# Side-chain changes in a minibinder against a VapC family toxin

The target is a VapC family toxin from a type II toxin-antitoxin system of the TACK group archaea. Its binding site is largely helical, with hydrophobic and aromatic side chains bordered by arginines.

Target sequence: MRLVLDTSFLLELRKGKYSDLLREESVDVGDVGISILSLYELLVGAYYLREKGDYSELLWLDSLLRWVSIYPLDEEGIRLAAQLKANSMRRGDVYPDMDLLIATSVRPSKILTCDEDHERMRDELREHGIEVVMCGKGHRGKRDA

Starting binder, a three-helix design of 63 residues: MKRKPATPEEVVAVLEIIAELAKKYKDNPELMIKFYEIVDEAAEFANSPETKELLERLKKLIQ

Backbone model:
Amino acid sequence: MRLVLDTSFLLELRKGKYSDLLREESVDVGDVGISILSLYELLVGAYYLREKGDYSELLWLDSLLRWVSIYPLDEEGIRLAAQLKANSMRRGDVYPDMDLLIATSVRPSKILTCDEDHERMRDELREHGIEVVMCGKGHRGKRDA
Amino acid sequence: MKRKPATPEEVVAVLEIIAELAKKYKDNPELMIKFYEIVDEAAEFANSPETKELLERLKKLIQ
């Protein structure tokens, strides 16, 4: 079982949120890592801040990358993502490509994420050995603008 | 071979440490950088008793 940390979760963790959830979900896992696509997303944000003179996110990311595994895309994961994408198109409830490819990058796996698009995929991902673990719950109507 | 894979426990500890460094030392970048250097150096000796002890000491020190 591998624990995959999504971009959204890592950014919330950096803000000091969800350490207890991380510890709880890491019990009995064999490895902890990120999708190579999450690396891309994190680098975009870190380089954007660096261009403005803020190195703090890049320093944090560089340290993180020395410790976590980076899971590549492979043909098996791409084929599953494509299958789920096509199914979602037929239903008229289309799954975003980035979230799908991140979710199918490794299996069996547990994905720790704050992105509600992964929650939408939960049941289908579970059928393929991928468990979605969402960040904590707030009130449904509450949201930042 | 100097690089062993980090254990899940070491990874979780590091993730907590670097999150706390980012929060606690945001106004003291020189000290923040020094702590990150210590964490980065420990990665070369991951999955060892010495590294596990160092990470625990760092965690307590940062709090």

All structures and binding effects described here are computed predictions, not measurements. Each round applies swaps to the baseline, the best design so far.

## Round 1: E16H, A19Q, D40H

Binder Glu16 forms a salt bridge with target Arg23, Ala19 contacts target Arg14, and Asp40 hydrogen-bonds to target Ser63. Swapping all three is predicted to impair binding greatly. Gln19 gains hydrogen bonds to target Gly16 and Ser19, but these apparently cannot offset the salt bridge and hydrogen bond that the histidines give up.

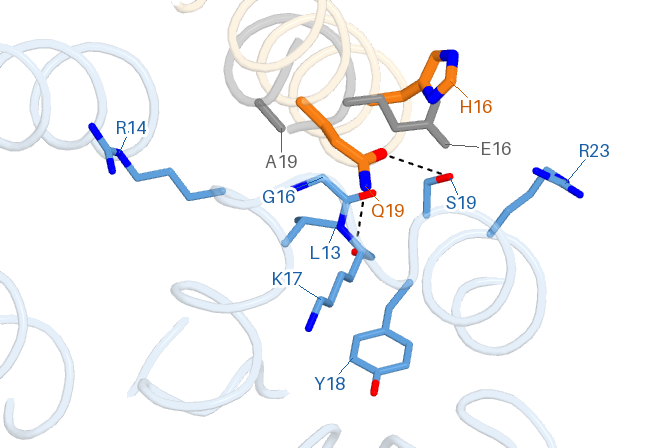
A19Q and E16H near target Arg14, Gly16, Ser19 and Arg23, with old side chains gray, new ones orange and target residues blue. Throughout, dashed lines are the polar contacts of just the one model drawn; some don't hold up in repeat predictions, and the text doesn't count them.

## Round 2: I18L, A46S

Binder Ile18 rests against target Trp60 and Leu64, while Ala46 grazes target Trp67. Predicted affinity is essentially unchanged, and the baseline stays. Leu18 meets target Ser63 and Leu64, and Ser46 reaches Trp67, suggesting tolerance for similarly sized replacements.

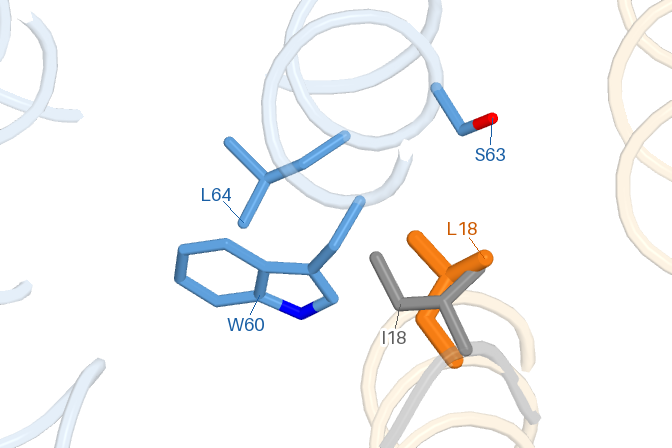
I18L with target Trp60, Ser63 and Leu64.

## Round 3: A42M, L55A

Binder Ala42 and Leu55 both contact target Trp67. The swaps bring a predicted loss. Met42 keeps its contact, whereas Ala55 has none that lasts. Shortening the leucine may loosen the packing around the tryptophan or within the binder.

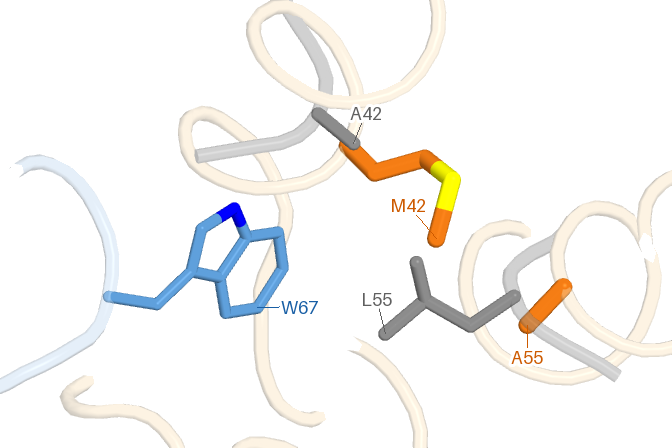
A42M and L55A with target Trp67.

## Round 4: V12R, A22P, A42V

Binder Val12, Ala22 and Ala42 touch target Leu22, Arg14 and Trp67, respectively. Predicted affinity is lower. Val42 retains its contact, Pro22 only brushes Arg14, and Arg12 extends to target Arg23. Neighbouring positive charges, or a proline disrupting the first helix, could be responsible.

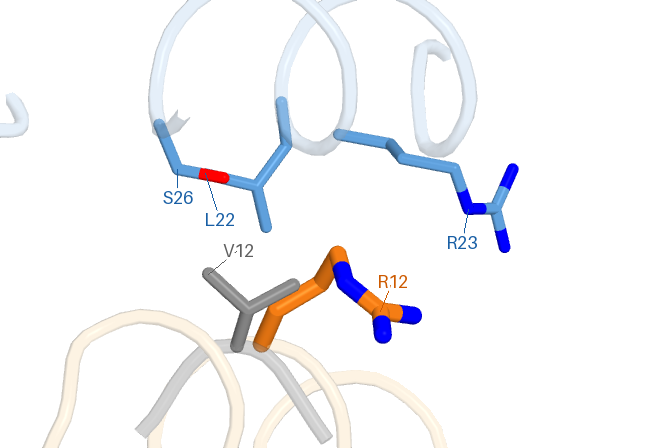
V12R with target Leu22, Arg23 and Ser26.

## Round 5: M32Q, I33F

In the binder's second helix, Met32 skims target Ser56 and Leu59, and Ile33 leans on that leucine. The pair is predicted to improve binding and enters the baseline. Gln32 remains marginal, while Phe33 keeps the Leu59 contact. Its ring may cover the leucine better, although the contacts do not establish this.

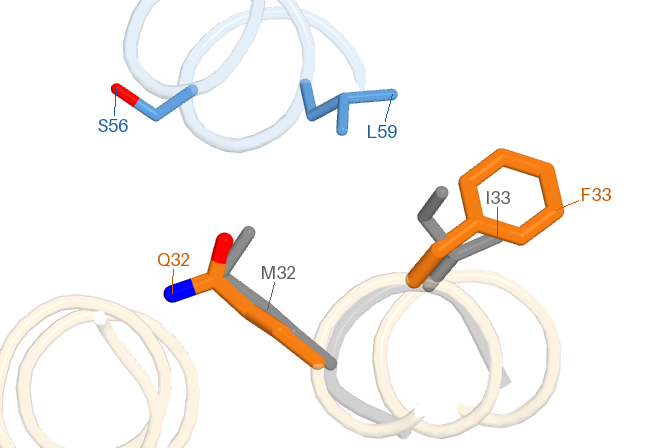
M32Q and I33F with target Ser56 and Leu59.

## Round 6: V14I, K23E, V39Y

Binder Val14 and Val39 lie against target Trp67, with Val39 also making a backbone hydrogen bond to it. Binder Lys23 grazes target Lys15 and Gly16. The result is a large predicted loss. No reliable binding arrangement emerges, perhaps because tyrosine is too bulky beside the tryptophan.

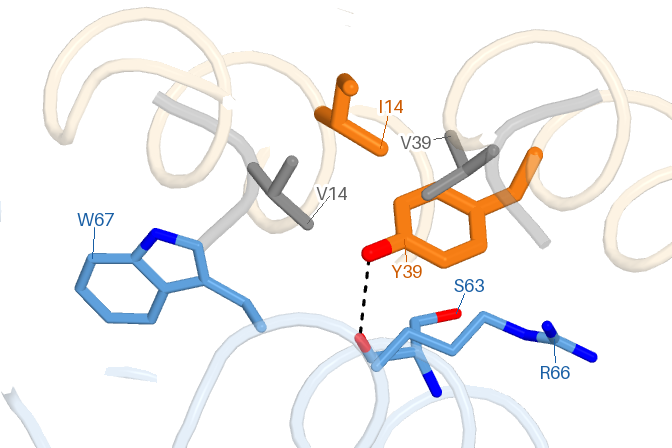
V39Y and V14I with target Ser63, Arg66 and Trp67.

## Round 7: V12F, L15F, E16M

Binder Val12 and Leu15 share target Leu22, Leu15 also reaches target Leu64, and Glu16 pairs with target Arg23. Predicted affinity is far lower, and the binder's placement becomes uncertain. The aromatic rings may overfill this hydrophobic patch, and methionine cannot form the salt bridge.

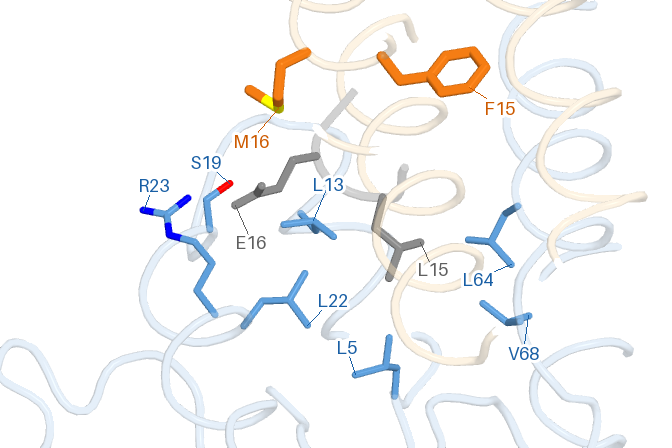
L15F and E16M, laid onto the earlier pose, with target Leu22, Arg23 and Leu64.

## Round 8: I18F, A19E, Y36N

Binder Ile18 contacts target Trp60 and Leu64, Ala19 target Leu13 and Arg14, and Tyr36 target Leu59 and Trp60. These swaps are predicted to impair binding severely. Without a dependable modelled complex, lost aromatic packing, crowding and a charge beside Leu13 all remain possible causes.

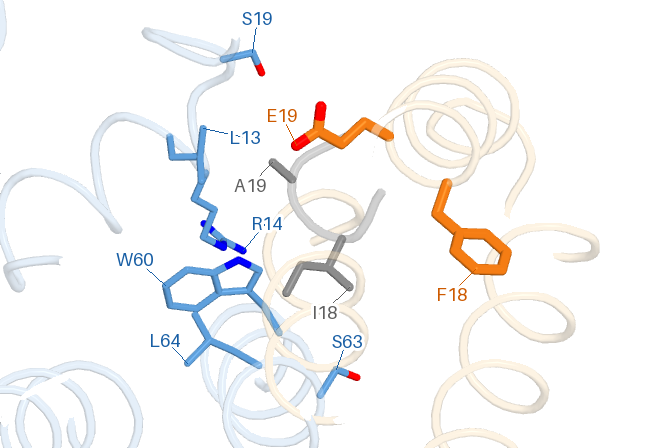
I18F and A19E, laid onto the earlier pose, with target Leu13, Arg14, Trp60 and Leu64.

## Round 9: I18M, E44D, K60E

Binder Ile18 still lies against target Trp60 and Leu64, while Glu44 and Lys60 have no persistent target contact in this baseline. A predicted gain follows, and all three swaps are kept. Met18 meets target Trp60 and Ser63, Asp44 forms a salt bridge with target Arg66, and Glu60 stays clear. The charge pair and methionine's flexibility may both help.

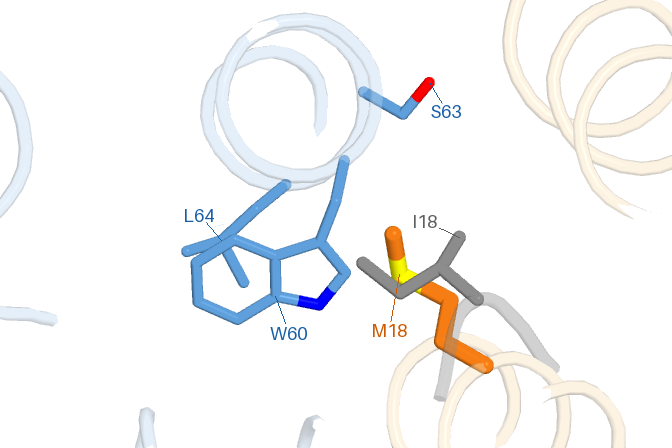
I18M with target Trp60, Ser63 and Leu64.

## Round 10: P8I, A22L

At opposite ends of the binder's first helix, Pro8 touches target Val29 and Gly30, and Ala22 touches target Lys15. Predicted affinity is much lower, with no trustworthy placement. Larger side chains may keep the helix from lying close to the target.

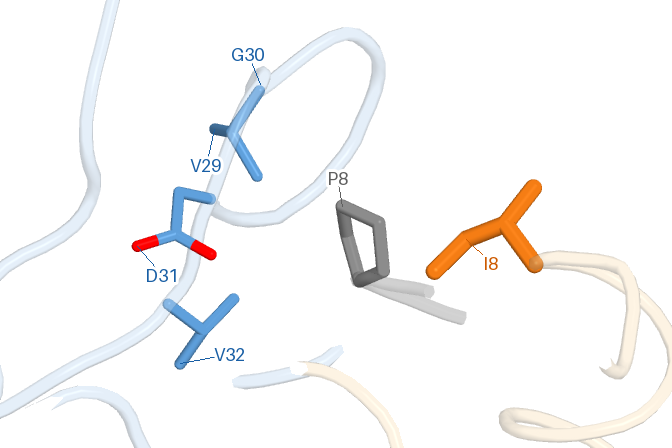
P8I, laid onto the earlier pose, with target Val29 through Val32.

## Round 11: E10Q, L61M, I62A

Binder Glu10 contacts target Trp67, whereas Leu61 and Ile62 have no stable target contacts. The combination is predicted to impair binding. Gln10 only grazes the tryptophan, and Met61 and Ala62 stay off the interface, so any effect of theirs is probably through the binder's fold.

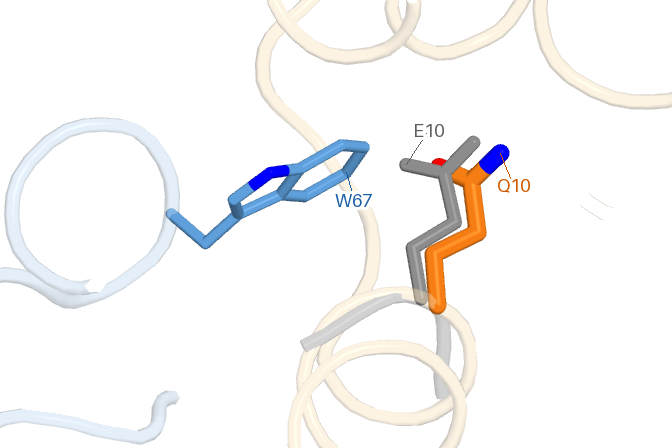
E10Q with target Trp67.

## Round 12: V14I, Y36L

Binder Val14 touches target Trp67, and Tyr36 spans target Leu59, Trp60 and Ser63. The outcome is a predicted loss. Ile14 preserves its contact, but Leu36 reaches only Leu59. As round 8 also hints, tyrosine's broad ring seems useful here.

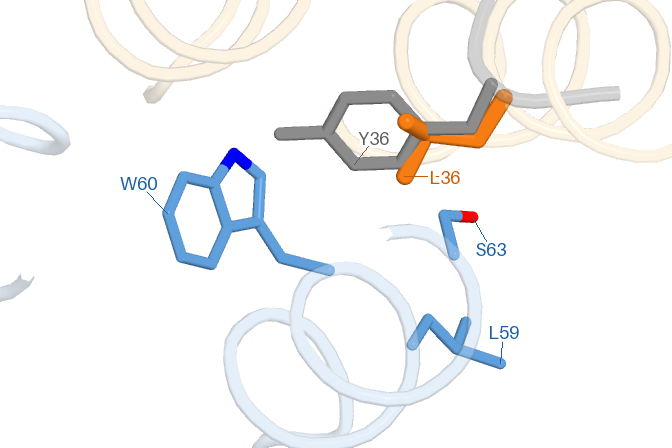
Y36L with target Leu59, Trp60 and Ser63.

## Round 13: R3D, D44W

Binder Arg3 hydrogen-bonds to the backbone of target Arg66 despite their like charges, and binder Asp44 forms a salt bridge with the same arginine. Predicted affinity is lower. Neither replacement holds a target contact, so the lost polar interactions probably outweigh any relief from repulsion.

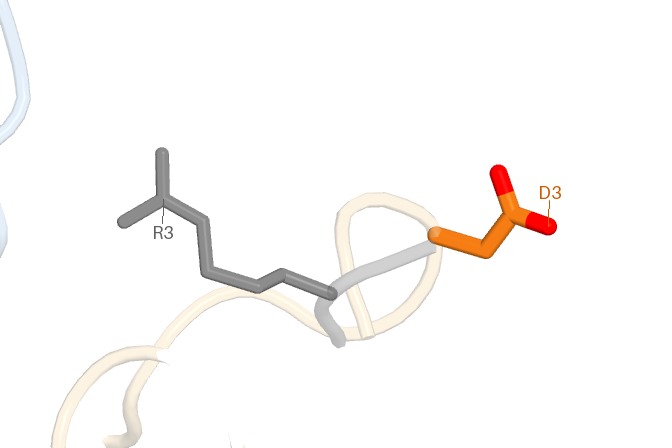
R3D, with the old binder laid onto the new pose and no target residue near enough to draw.

## Round 14: E16F, D44G

Binder Glu16 and Asp44 form salt bridges with target Arg23 and Arg66, respectively. Replacing both gives a large predicted loss and no settled binding arrangement. Neither new residue can pair with arginine, and glycine may also destabilize the second helix.

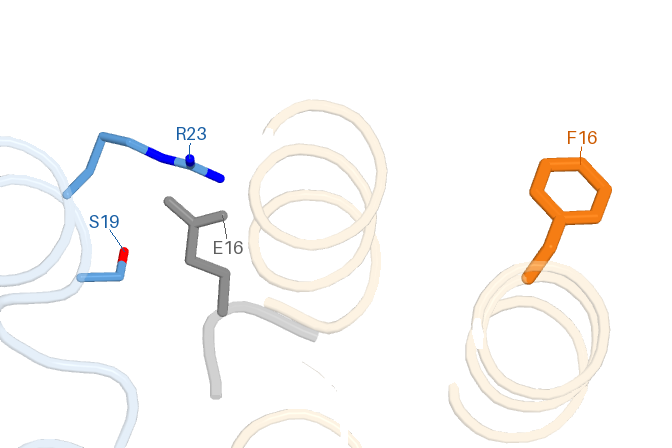
E16F, laid onto the earlier pose, with target Ser19 and Arg23.

## Round 15: V12W, L15I

Binder Val12 contacts target Leu22 and Arg23, and Leu15 nestles among target Leu13, Leu22 and Leu64. The swaps are predicted to impair binding greatly. Both replacements keep the same partners, so these contacts offer no explanation. Tryptophan's bulk or isoleucine's branching may strain the fit.

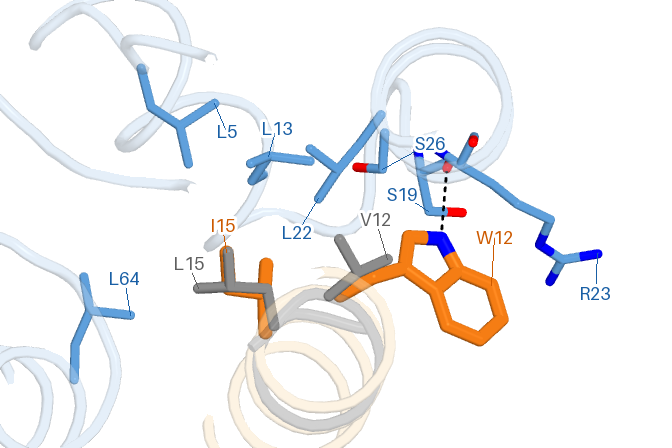
L15I and V12W with target Leu13, Leu22, Arg23 and Leu64.

## Round 16: A13M, D40Y

Binder Ala13 grazes target Arg23, while Asp40 hydrogen-bonds to target Ser63 and makes a backbone hydrogen bond with target Arg66. Predicted affinity is higher, and this design becomes the baseline. Met13 remains peripheral, but Tyr40 lies across target Asp62, Ser63 and Arg66, keeping the backbone bond. Binder Glu9 also gains a salt bridge with target Arg23. The ring's wider coverage plausibly contributes, as may removing an acid near Asp62.

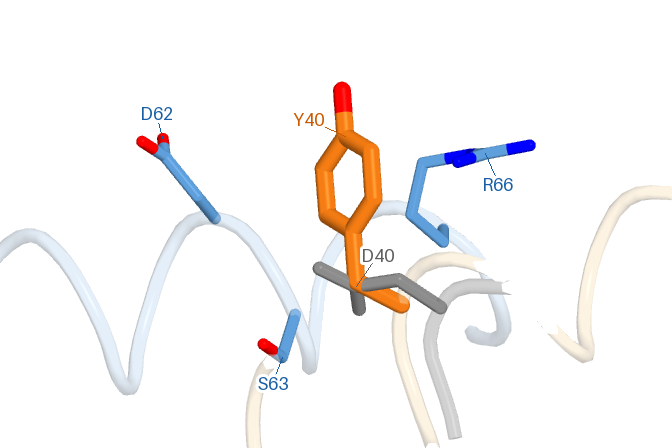
D40Y with target Asp62, Ser63 and Arg66.

## Round 17: P8I, A22L

The swaps of round 10 recur, with binder Pro8 now touching target Gly30 and Ala22 still against target Lys15. A large predicted loss again results, with the binder's position unresolved. At least one of these positions seems to need its compact residue.

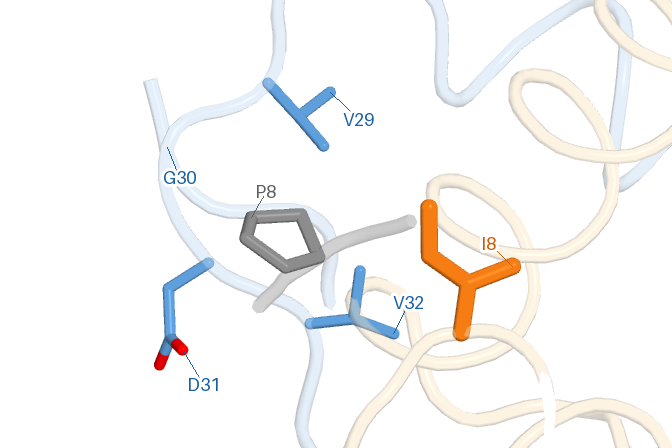
P8I, laid onto the earlier pose, with target Val29 through Val32.

## Round 18: A19G, Y40D

Binder Ala19 sits against target Leu13 and Gly16, and Tyr40 covers target Asp62, Ser63 and Arg66. Predicted affinity is far lower. Gly19 makes only faint contact, while Asp40 regains the Ser63 hydrogen bond but loses the broader packing. Both changes may matter, particularly as glycine tends to weaken helices.

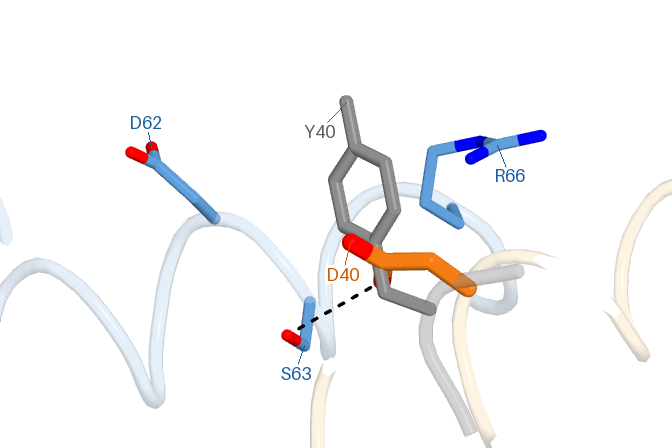
Y40D with target Asp62, Ser63 and Arg66.

## The best design

The round 16 design is best overall, with far higher predicted affinity than the start and a confidently modelled interface. It carries A13M, I18M, M32Q, I33F, D40Y, E44D and K60E.

Final sequence: MKRKPATPEEVVMVLEIMAELAKKYKDNPELQFKFYEIVYEAADFANSPETKELLERLKELIQ

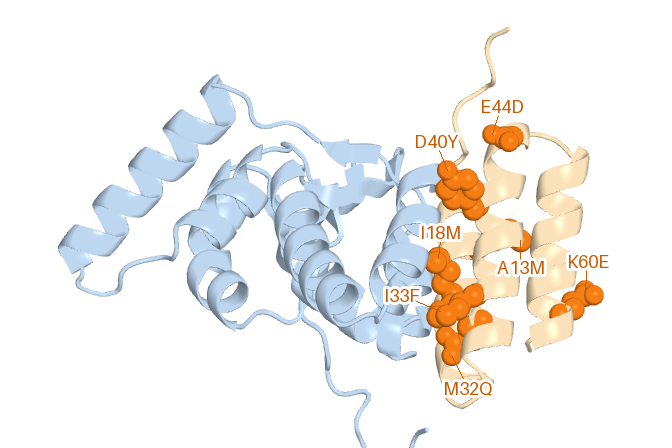
The final complex, with the target pale blue, the binder pale orange and side chains that differ from the start as orange spheres.

## What the target wants

Because swaps always come in groups, preferences at single positions are inferences. The predictions favor enclosing target Trp67 with modest nonpolar side chains, including binder Val11, Val14, Val39, Ala42 and Ala43. They favor binder Val12 and Leu15 on the leucine patch around target Leu22, and methionine or a similar aliphatic residue at binder position 18 beside target Trp60.

Aromatic rings are favored along the second helix, where binder Phe33, Tyr36 and Tyr40 cover the target surface from Leu59 to Arg66. Acids are favored opposite the arginines, with binder Glu9 and Glu16 facing target Arg23 and binder Asp44 facing target Arg66.

The predictions argue against removing the acids at binder positions 16 and 44, adding bulk at 12 or 39, shrinking Tyr36, or enlarging Pro8 and Ala22 together. At binder position 19, they favor keeping alanine, which is small enough to sit close to the target while supporting the helix.